The target was a Fic/DOC family protein from Euryarchaeota, possibly a single domain of it: MLVPLIMYEKGLIGSPMFYISAYLEQNRPAYYERLLAVSRDRDWNGWIAFFLHAIEEQAGTNGQKAKAILDLYDEMKRTVPEATRSQYAIAAIDALFGAPIFSSAEFYERSAIPKVSGAKILKDLEGNDVVEILQRGAGRRASTYAFPRLLAITEGNRL

The starting design was an 87-residue minibinder: MDYDYLVKRIDSLVDRFDKYLSKNPDMEEARKALLNVKDYLLEIKDYKDELEESKDDDIKSIIKLFDKIFSEYYLSIYLFVSFIFDA

In silico complex, binder last:
Amino acid sequence: MLVPLIMYEKGLIGSPMFYISAYLEQNRPAYYERLLAVSRDRDWNGWIAFFLHAIEEQAGTNGQKAKAILDLYDEMKRTVPEATRSQYAIAAIDALFGAPIFSSAEFYERSAIPKVSGAKILKDLEGNDVVEILQRGAGRRASTYAFPRLLAITEGNRL
Amino acid sequence: MDYDYLVKRIDSLVDRFDKYLSKNPDMEEARKALLNVKDYLLEIKDYKDELEESKDDDIKSIIKLFDKIFSEYYLSIYLFVSFIFDA
């Protein structure tokens, strides 16, 4: 991954494993062919076009993520109040978008919802398939939840 | 992140590509790709501006997600400009 290494060495990114790697991984033979064409044939125009198309693909994917997040948020503005019938529905929505995987303790803290009300909200959201429980809490251990639709948008894929 | 600055950088890249096309007509598809990148950034900027105008505290987390998406664009485009045209 020469381009991320150059970017890392110039101090422009914090990690050489920066975000165009998915495109380059999916297009590895073409990537190597473009590098060879620069070395063998000095085809810099072919390399510039390939790299710019990689950026275009990532920009399109990130645009799709942004739209998907907005569409999900608009849906949650209807779904969460109906599922919870709570005065805290708006605060709960924002807390859900704070992380796709969270503990019940994190949810109460981010939303500032009282624990009793927050626990009922999480139960209602689970019962309406908005969140999924990953591990139930016991005693002092907080339960762990996922917001699967946000997880799919942010951590899943471009499809 | 300064989205207006990033858009201005892309506009500068488009202008430089227009000058290159007279000498490199086979790169017109690359110029179209750059214009598409600009359109995607402007779309996300418009979404973020609408959210910030709402002034509702319940959207803070979504704004943070958009800022993360924009920082990835900025770094890639900045490095592209530096590598290809300013190096």
């Amino acid at each position: 991954m020469l381009v991320p290494l150059i970017m890392y060495e110039k101090g422009l990114i914090g990690s050489p494993m920066f975000y165009i790697s998915a495109y380059l991984e999916q297009n590895r033979p073409a990537y190597y062919e473009r590098l060879l064409a620069v070395s063998r044939d000095r085809d810099w125009n072919g390399w510039i076009a390939f790299f710019l198309h990689a950026i275009e693909e990532q920009a399109g994917t990130n645009g799709q993520k942004a739209k998907a997040i907005l569409d999900l948020y608009d849906e949650m503005k209807r779904t969460v109040p109906e599922a919870t019938r709570s005065q805290y529905a708006i605060a709960a929505i924002d807390a859900l978008f704070g992380a796709p995987i969270f503990s019940s303790a994190e949810f109460y803290e981010r939303s500032a919802i009282p624990k009793v009300s927050g626990a009922k909200i999480l139960k209602d959201l689970e019962g309406n398939d908005v969140v999924e429980i990953l591990q139930r809490g016991a005693g002092r251990r907080a339960s762990t939840y996922a917001f699967p639709r946000l997880l799919a948008i942010t951590e899943g894929n471009r499809l | 992140m300064d989205y207006d600055y990033l858009v201005k950088r892309i506009d500068s890249l488009v202008d430089r590509f227009d000058k290159y096309l007279s000498k490199n007509p086979d790169m017109e598809e690359a110029r179209k790709a750059l214009l598409n990148v600009k359109d995607y950034l402007l779309e996300i900027k418009d979404y973020k501006d609408e959210l910030e105008e709402s002034k509702d505290d319940d959207i803070k987390s979504i704004i943070k997600l958009f800022d993360k998406i924009f920082s990835e664009y900025y770094l890639s485009i900045y490095l592209f400009v530096s590598f290809i045209f300013d190096a």

The binder's second and third helices lay along a long target helix, roughly Asn45 to Tyr73, and also reached the target's Tyr19 and Asp94. All structures and binding outcomes here came from computational prediction, and none was measured in the laboratory. Each mutant was compared with the parent sequence, meaning the best design up to that point.

## Mutant 1: L34D/L79A

The binder's Leu34, in helix 2, rested on the target's Leu52, and Leu79, in helix 3, on its Met7. Together the mutations were predicted to diminish binding severely. No reliable pose emerged. Burying a charge and shrinking a hydrophobic side chain could each have been responsible.

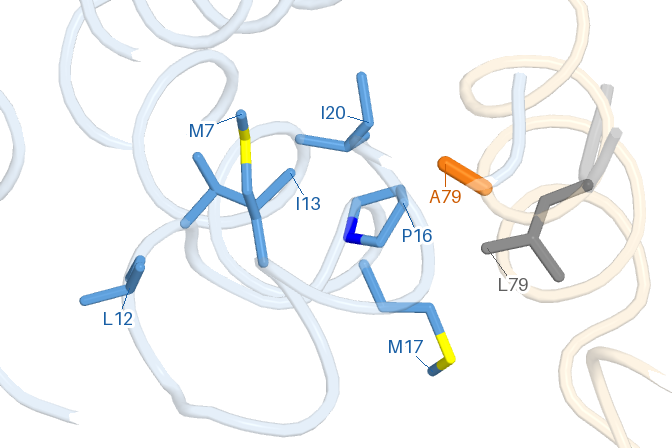
L79A near the target's Met7, Leu12 and Pro16, with the old side chain gray, the new one orange and target residues blue. The close-ups each come from a single predicted structure, whose polar contacts are dashed; a bond that most other predictions lack is treated as absent in the text.

## Mutant 2: M27V

Met27, in the loop before binder helix 2, lay against the target's Asn45 and Ile48. With valine there, the modelled interface deteriorated. The shorter side chain apparently could not reach Ile48, and binder Asn24 also lost its hydrogen bond to Asn45.

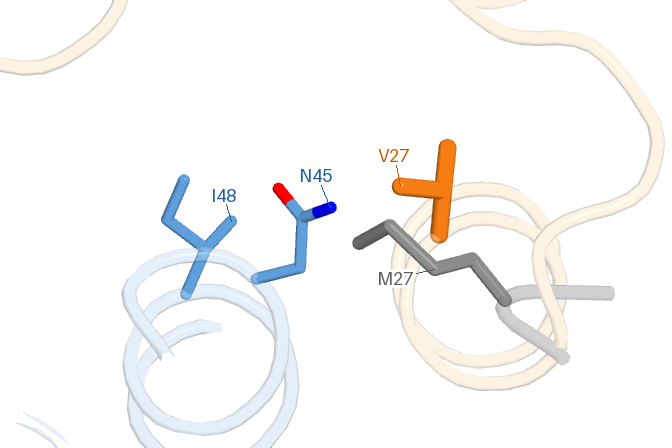
M27V beside the target's Asn45 and Ile48.

## Mutant 3: E29R

Glu29 of binder helix 2 only grazed the target's His53. Reversing its charge was predicted to diminish binding. Arginine made equally little contact, leaving the result unexplained.

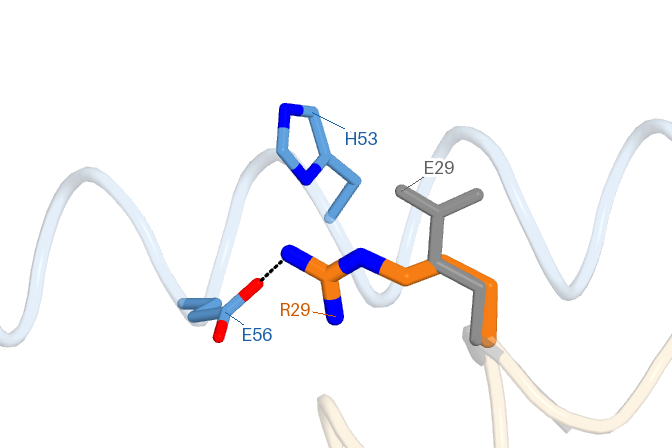
E29R with the target's His53 and Glu56.

## Mutant 4: S76P

Ser76, in binder helix 3, touched the target's Tyr19. Proline was predicted to boost binding, and this mutant became the parent sequence. The ring kept Tyr19 and reached target Ile55, while binder Tyr20 gained a hydrogen bond to target Asn45. Proline usually strains a helix, but its nonpolar ring probably suited this hydrophobic patch better than a hydroxyl.

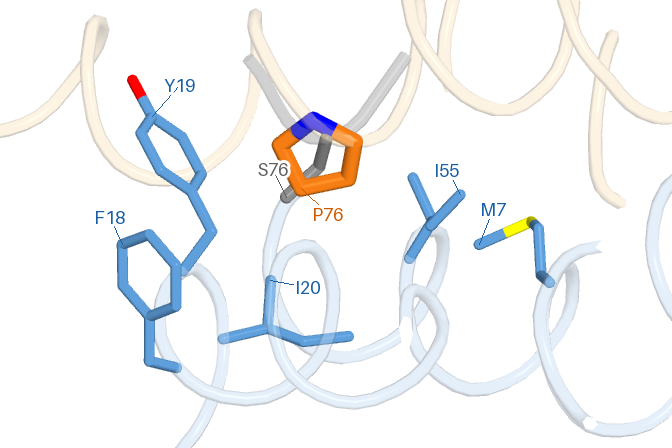
S76P near the target's Tyr19 and Ile55.

## Mutant 5: Y40Q

The binder's Tyr40, in helix 2, covered the target's Ala59 and Gly60. The modelled interface deteriorated on switching to glutamine. The same residues remained in contact, so the cause was unclear, though a flat ring may have covered them better in this parent sequence.

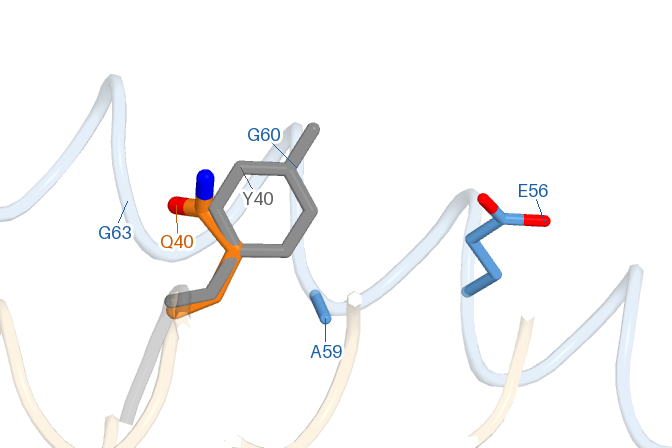
Y40Q over the target's Ala59 and Gly60.

## Mutant 6: M27Q

Glutamine replaced the binder methionine that met the target's Asn45 and Ile48. Predicted binding diminished sharply. Gln27 left Ile48 and only brushed Asn45, which lost its hydrogen bond from binder Tyr20. Since glutamine is about as long as methionine, the position seemed to need hydrophobicity as well as reach.

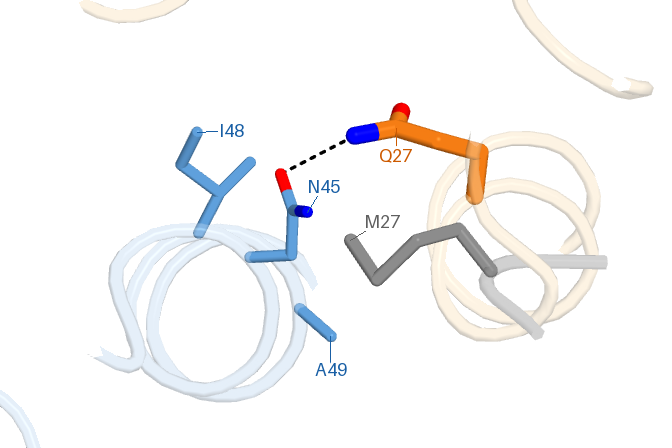
M27Q with the target's Asn45, Ile48 and Ala49.

## Mutant 7: F66Y/L75K

In binder helix 3, Phe66 sat against the target's Ala66, Ile69 and Leu70, and Leu75 against its Tyr19. Predicted binding was essentially unchanged, so the parent sequence stayed. Tyr66 traded the Leu70 contact for a hydrogen bond to the Ala66 backbone, and Lys75 had no stable partner. The effects may have been small or offsetting.

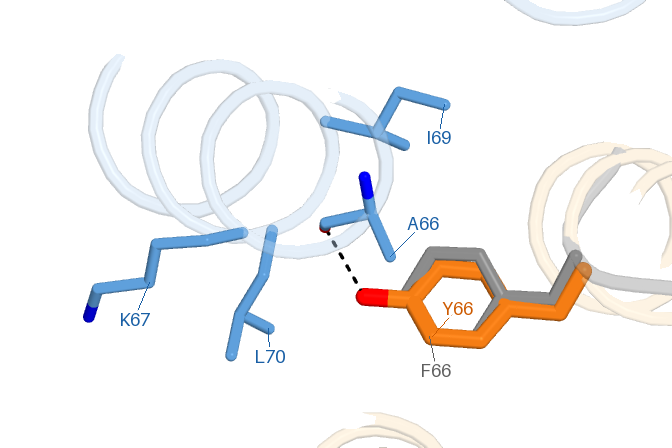
F66Y among the target's Ala66, Ile69 and Leu70.

## Mutant 8: K60Q

Lys60, at the start of binder helix 3, made a backbone hydrogen bond with the target's Asp94. This mutation was predicted to diminish binding. Gln60 hardly met Asp94, and binder Asp58 lost its hold on target Tyr73 and Ile93. The positive charge may have helped position this end of the helix near the aspartate.

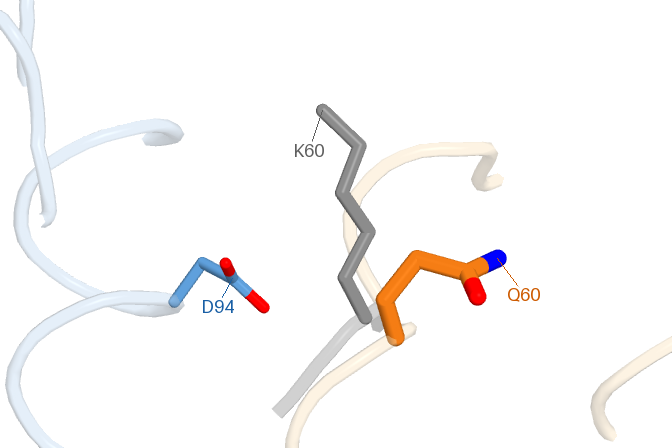
K60Q beside the target's Asp94.

## Mutant 9: M27K/I59V

Both positions lay in binder loops, Met27 against the target's Asn45 and Ile48, and Ile59 against its Tyr73. The modelled interface deteriorated drastically, and the binder could not be placed with confidence. Losing methionine was a likely cause, given the earlier substitutions there, but I59V may have contributed.

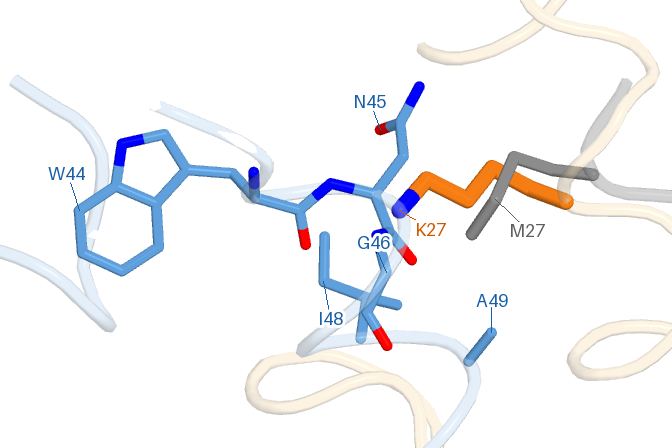
M27K laid onto the parent's pose, near the target's Asn45 and Ile48.

## Mutant 10: A30I/E72L

The binder's Ala30, in helix 2, faced the target's Ala49, while Glu72, in helix 3, skimmed its Tyr19 and Asn62. A large loss of binding was predicted, with no dependable pose. Isoleucine may have crowded the close alanine pairing, although neither mutation was tested alone.

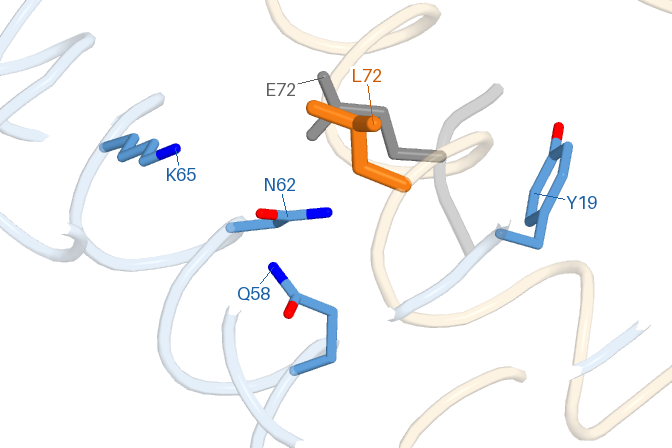
E72L laid onto the parent's pose, near the target's Tyr19, Gln58 and Asn62.

## Mutant 11: S61Y/I69L

In binder helix 3, Ser61 hydrogen-bonded to the target's Asp94 and touched its Phe97, while Ile69 met its Asn62. The modelled interface improved, and both mutations entered the parent sequence.

Tyr61 kept a backbone hydrogen bond to Asp94 and extended to target Gly98 and Arg110. Leu69 added a backbone hydrogen bond with Asn62 and contacts with target Lys65 and Ala66. Broader packing probably helped, but this mutant could not separate the contributions.

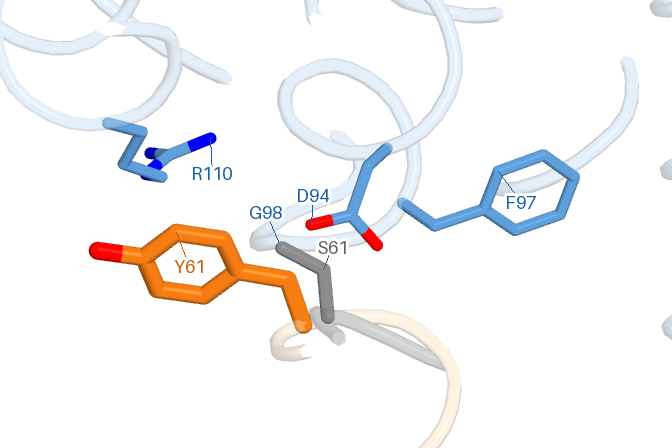
S61Y with the target's Asp94, Phe97, Gly98 and Arg110.

## Mutant 12: N24L/L51H

The binder's loop residue Asn24 hydrogen-bonded to the target's Asn45, and Leu51, in helix 2, leaned on its Leu70 and Tyr73. The pair was predicted to diminish binding greatly. No trustworthy pose remained. Either removing the hydrogen bond or putting polar histidine into a hydrophobic contact could explain it.

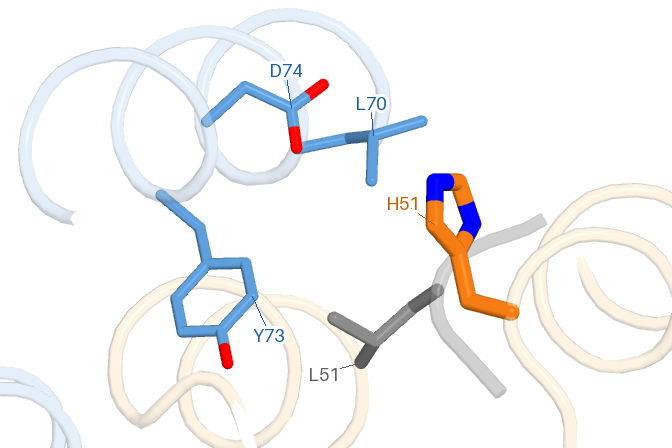
L51H laid onto the parent's pose, near the target's Leu70, Tyr73 and Asp74.

## Mutant 13: Y73I

The binder's own Tyr73, in helix 3, contacted the target's Ile55, Gln58, Ala59 and Asn62. Isoleucine was predicted to boost binding and was carried into the parent sequence. It kept those partners except Ile55, so added contacts did not explain the gain. A smaller side chain perhaps fitted more easily between the helices.

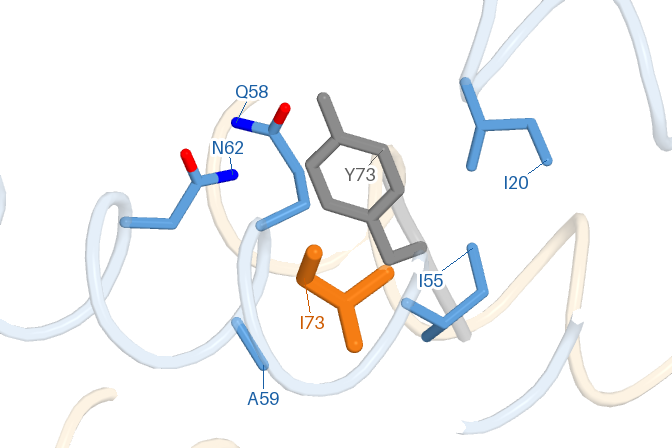
Y73I near the target's Ile55, Gln58, Ala59 and Asn62.

## Mutant 14: I59P

By this stage, Ile59 in the binder loop only grazed the target's Tyr73 and Asp94. Proline left predicted binding about level and was not kept. Its contacts were just as faint, suggesting a peripheral position, although binder Asp56 lost a hydrogen bond to target Tyr73.

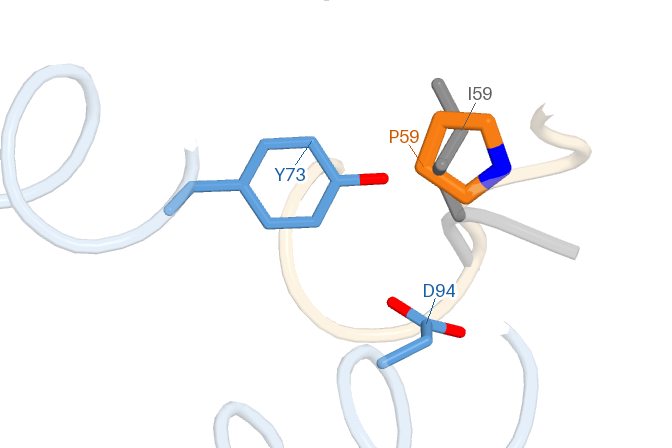
I59P with the target's Tyr73 and Asp94.

## Mutant 15: Y61S

This mutation restored serine where binder Tyr61 touched the target's Asp94, Gly98 and Arg110. The modelled interface held steady, and the parent sequence retained tyrosine. Serine gave up Gly98 and Arg110 but bonded to Asp94 through both backbone and side chain. The result suggested that I69L had supplied much of the gain in mutant 11, though Y73I had since changed the background.

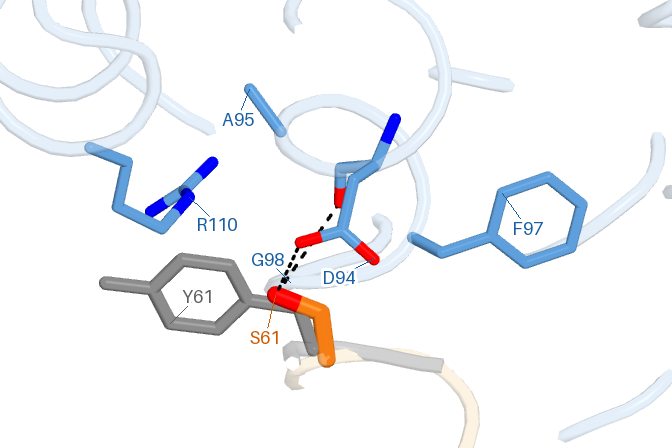
Y61S beside the target's Asp94, Gly98 and Arg110.

## Mutant 16: L75S/F80L

In binder helix 3, Leu75 touched the target's Tyr19, and Phe80 nestled among its Pro16, Trp47, Ile48 and Phe51. Little change in binding was predicted, and neither mutation was adopted. Ser75 made no lasting contact, while Leu80 settled against target Ile48, Phe51 and Leu52. This patch apparently accepted an aliphatic side chain too.

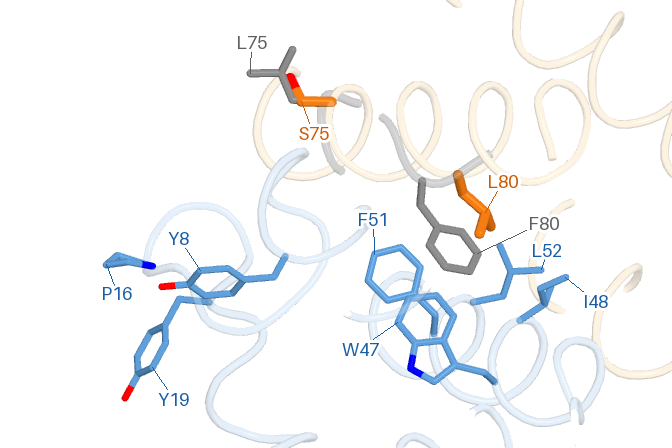
F80L/L75S with the target's Pro16, Tyr19, Trp47, Ile48, Phe51 and Leu52.

## Mutant 17: L65I/F66Y

The binder's Leu65 lay on the target's Ile69, and neighbouring Phe66 on its Ala66, Ile69 and Leu70. The modelled interface neither improved nor deteriorated appreciably, so the parent sequence stood. Ile65 added target Phe97, and Tyr66 hydrogen-bonded to the backbone of Ala66 and Leu70 while losing its packing against Leu70. The new bonds may merely have balanced that loss and the cost of burying a hydroxyl.

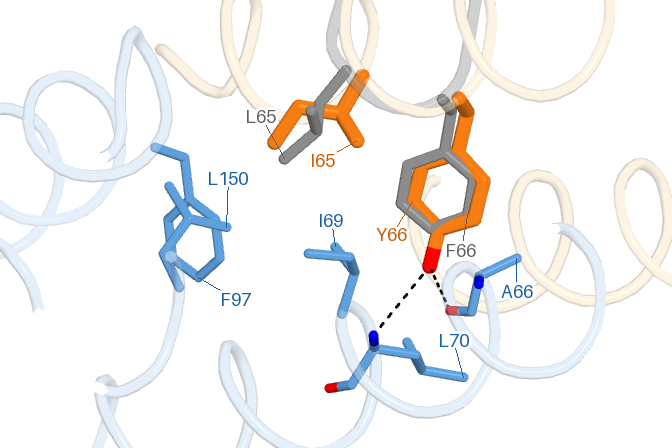
F66Y/L65I near the target's Ala66, Ile69, Leu70 and Phe97.

## Mutant 18: Y40Q/D56G

Binder Tyr40 covered the target's Ala59 and Gly60, while the loop residue Asp56 hydrogen-bonded to its Tyr73 and formed a salt bridge with its Lys77. Predicted binding stayed much the same, and the mutations were set aside. Gln40 kept its partners, whereas Gly56 had none. Y40Q alone had fared worse earlier, so either the newer background or D56G may have masked its cost.

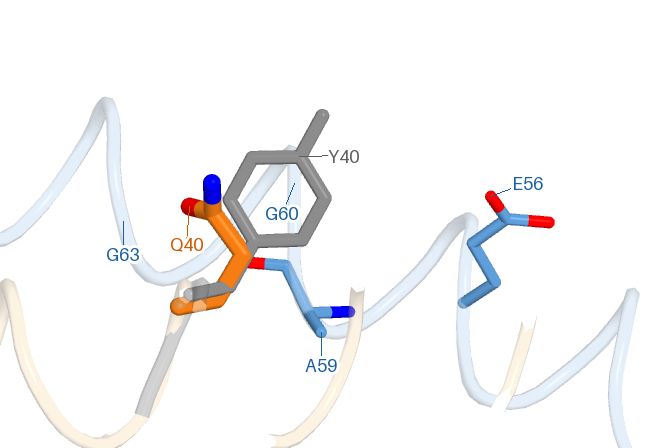
Y40Q with the target's Glu56, Ala59 and Gly60.

## What the predictions favored

The best design carried S61Y/I69L/Y73I/S76P and was predicted to bind far better than the start, with a confidently modelled interface. Its sequence was: MDYDYLVKRIDSLVDRFDKYLSKNPDMEEARKALLNVKDYLLEIKDYKDELEESKDDDIKYIIKLFDKLFSEIYLPIYLFVSFIFDA

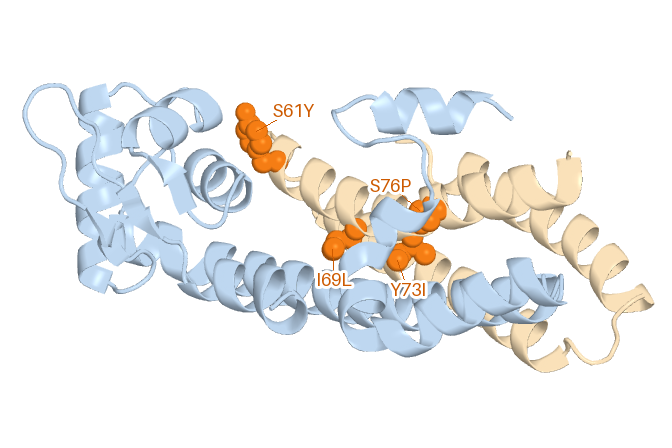
The final complex, with the target pale blue, the binder pale orange and side chains that differ from the start as orange spheres.

Along the long target helix, the predictions favored compact nonpolar side chains from binder helix 3: proline at 76 against Tyr19 and Ile55, isoleucine at 73 against Ala59, and probably leucine at 69 against Asn62. Near the target's Asn45 and Ile48, they favored long, hydrophobic methionine at binder position 27. Near its Asp94, they favored lysine at 60, with either serine or tyrosine at 61. Tyrosine was the safer choice at binder position 40, while positions 56, 59, 65, 66, 75 and 80 tolerated the substitutions tried in the neutral mutants.

The predictions argued against short or polar residues at binder position 27, glutamine at 60 and arginine at 29. Less certainly, because the mutations came in pairs, they also warned against polar residues at 34 and 51, extra bulk at 30, and giving up Asn24, Glu72 or Leu79.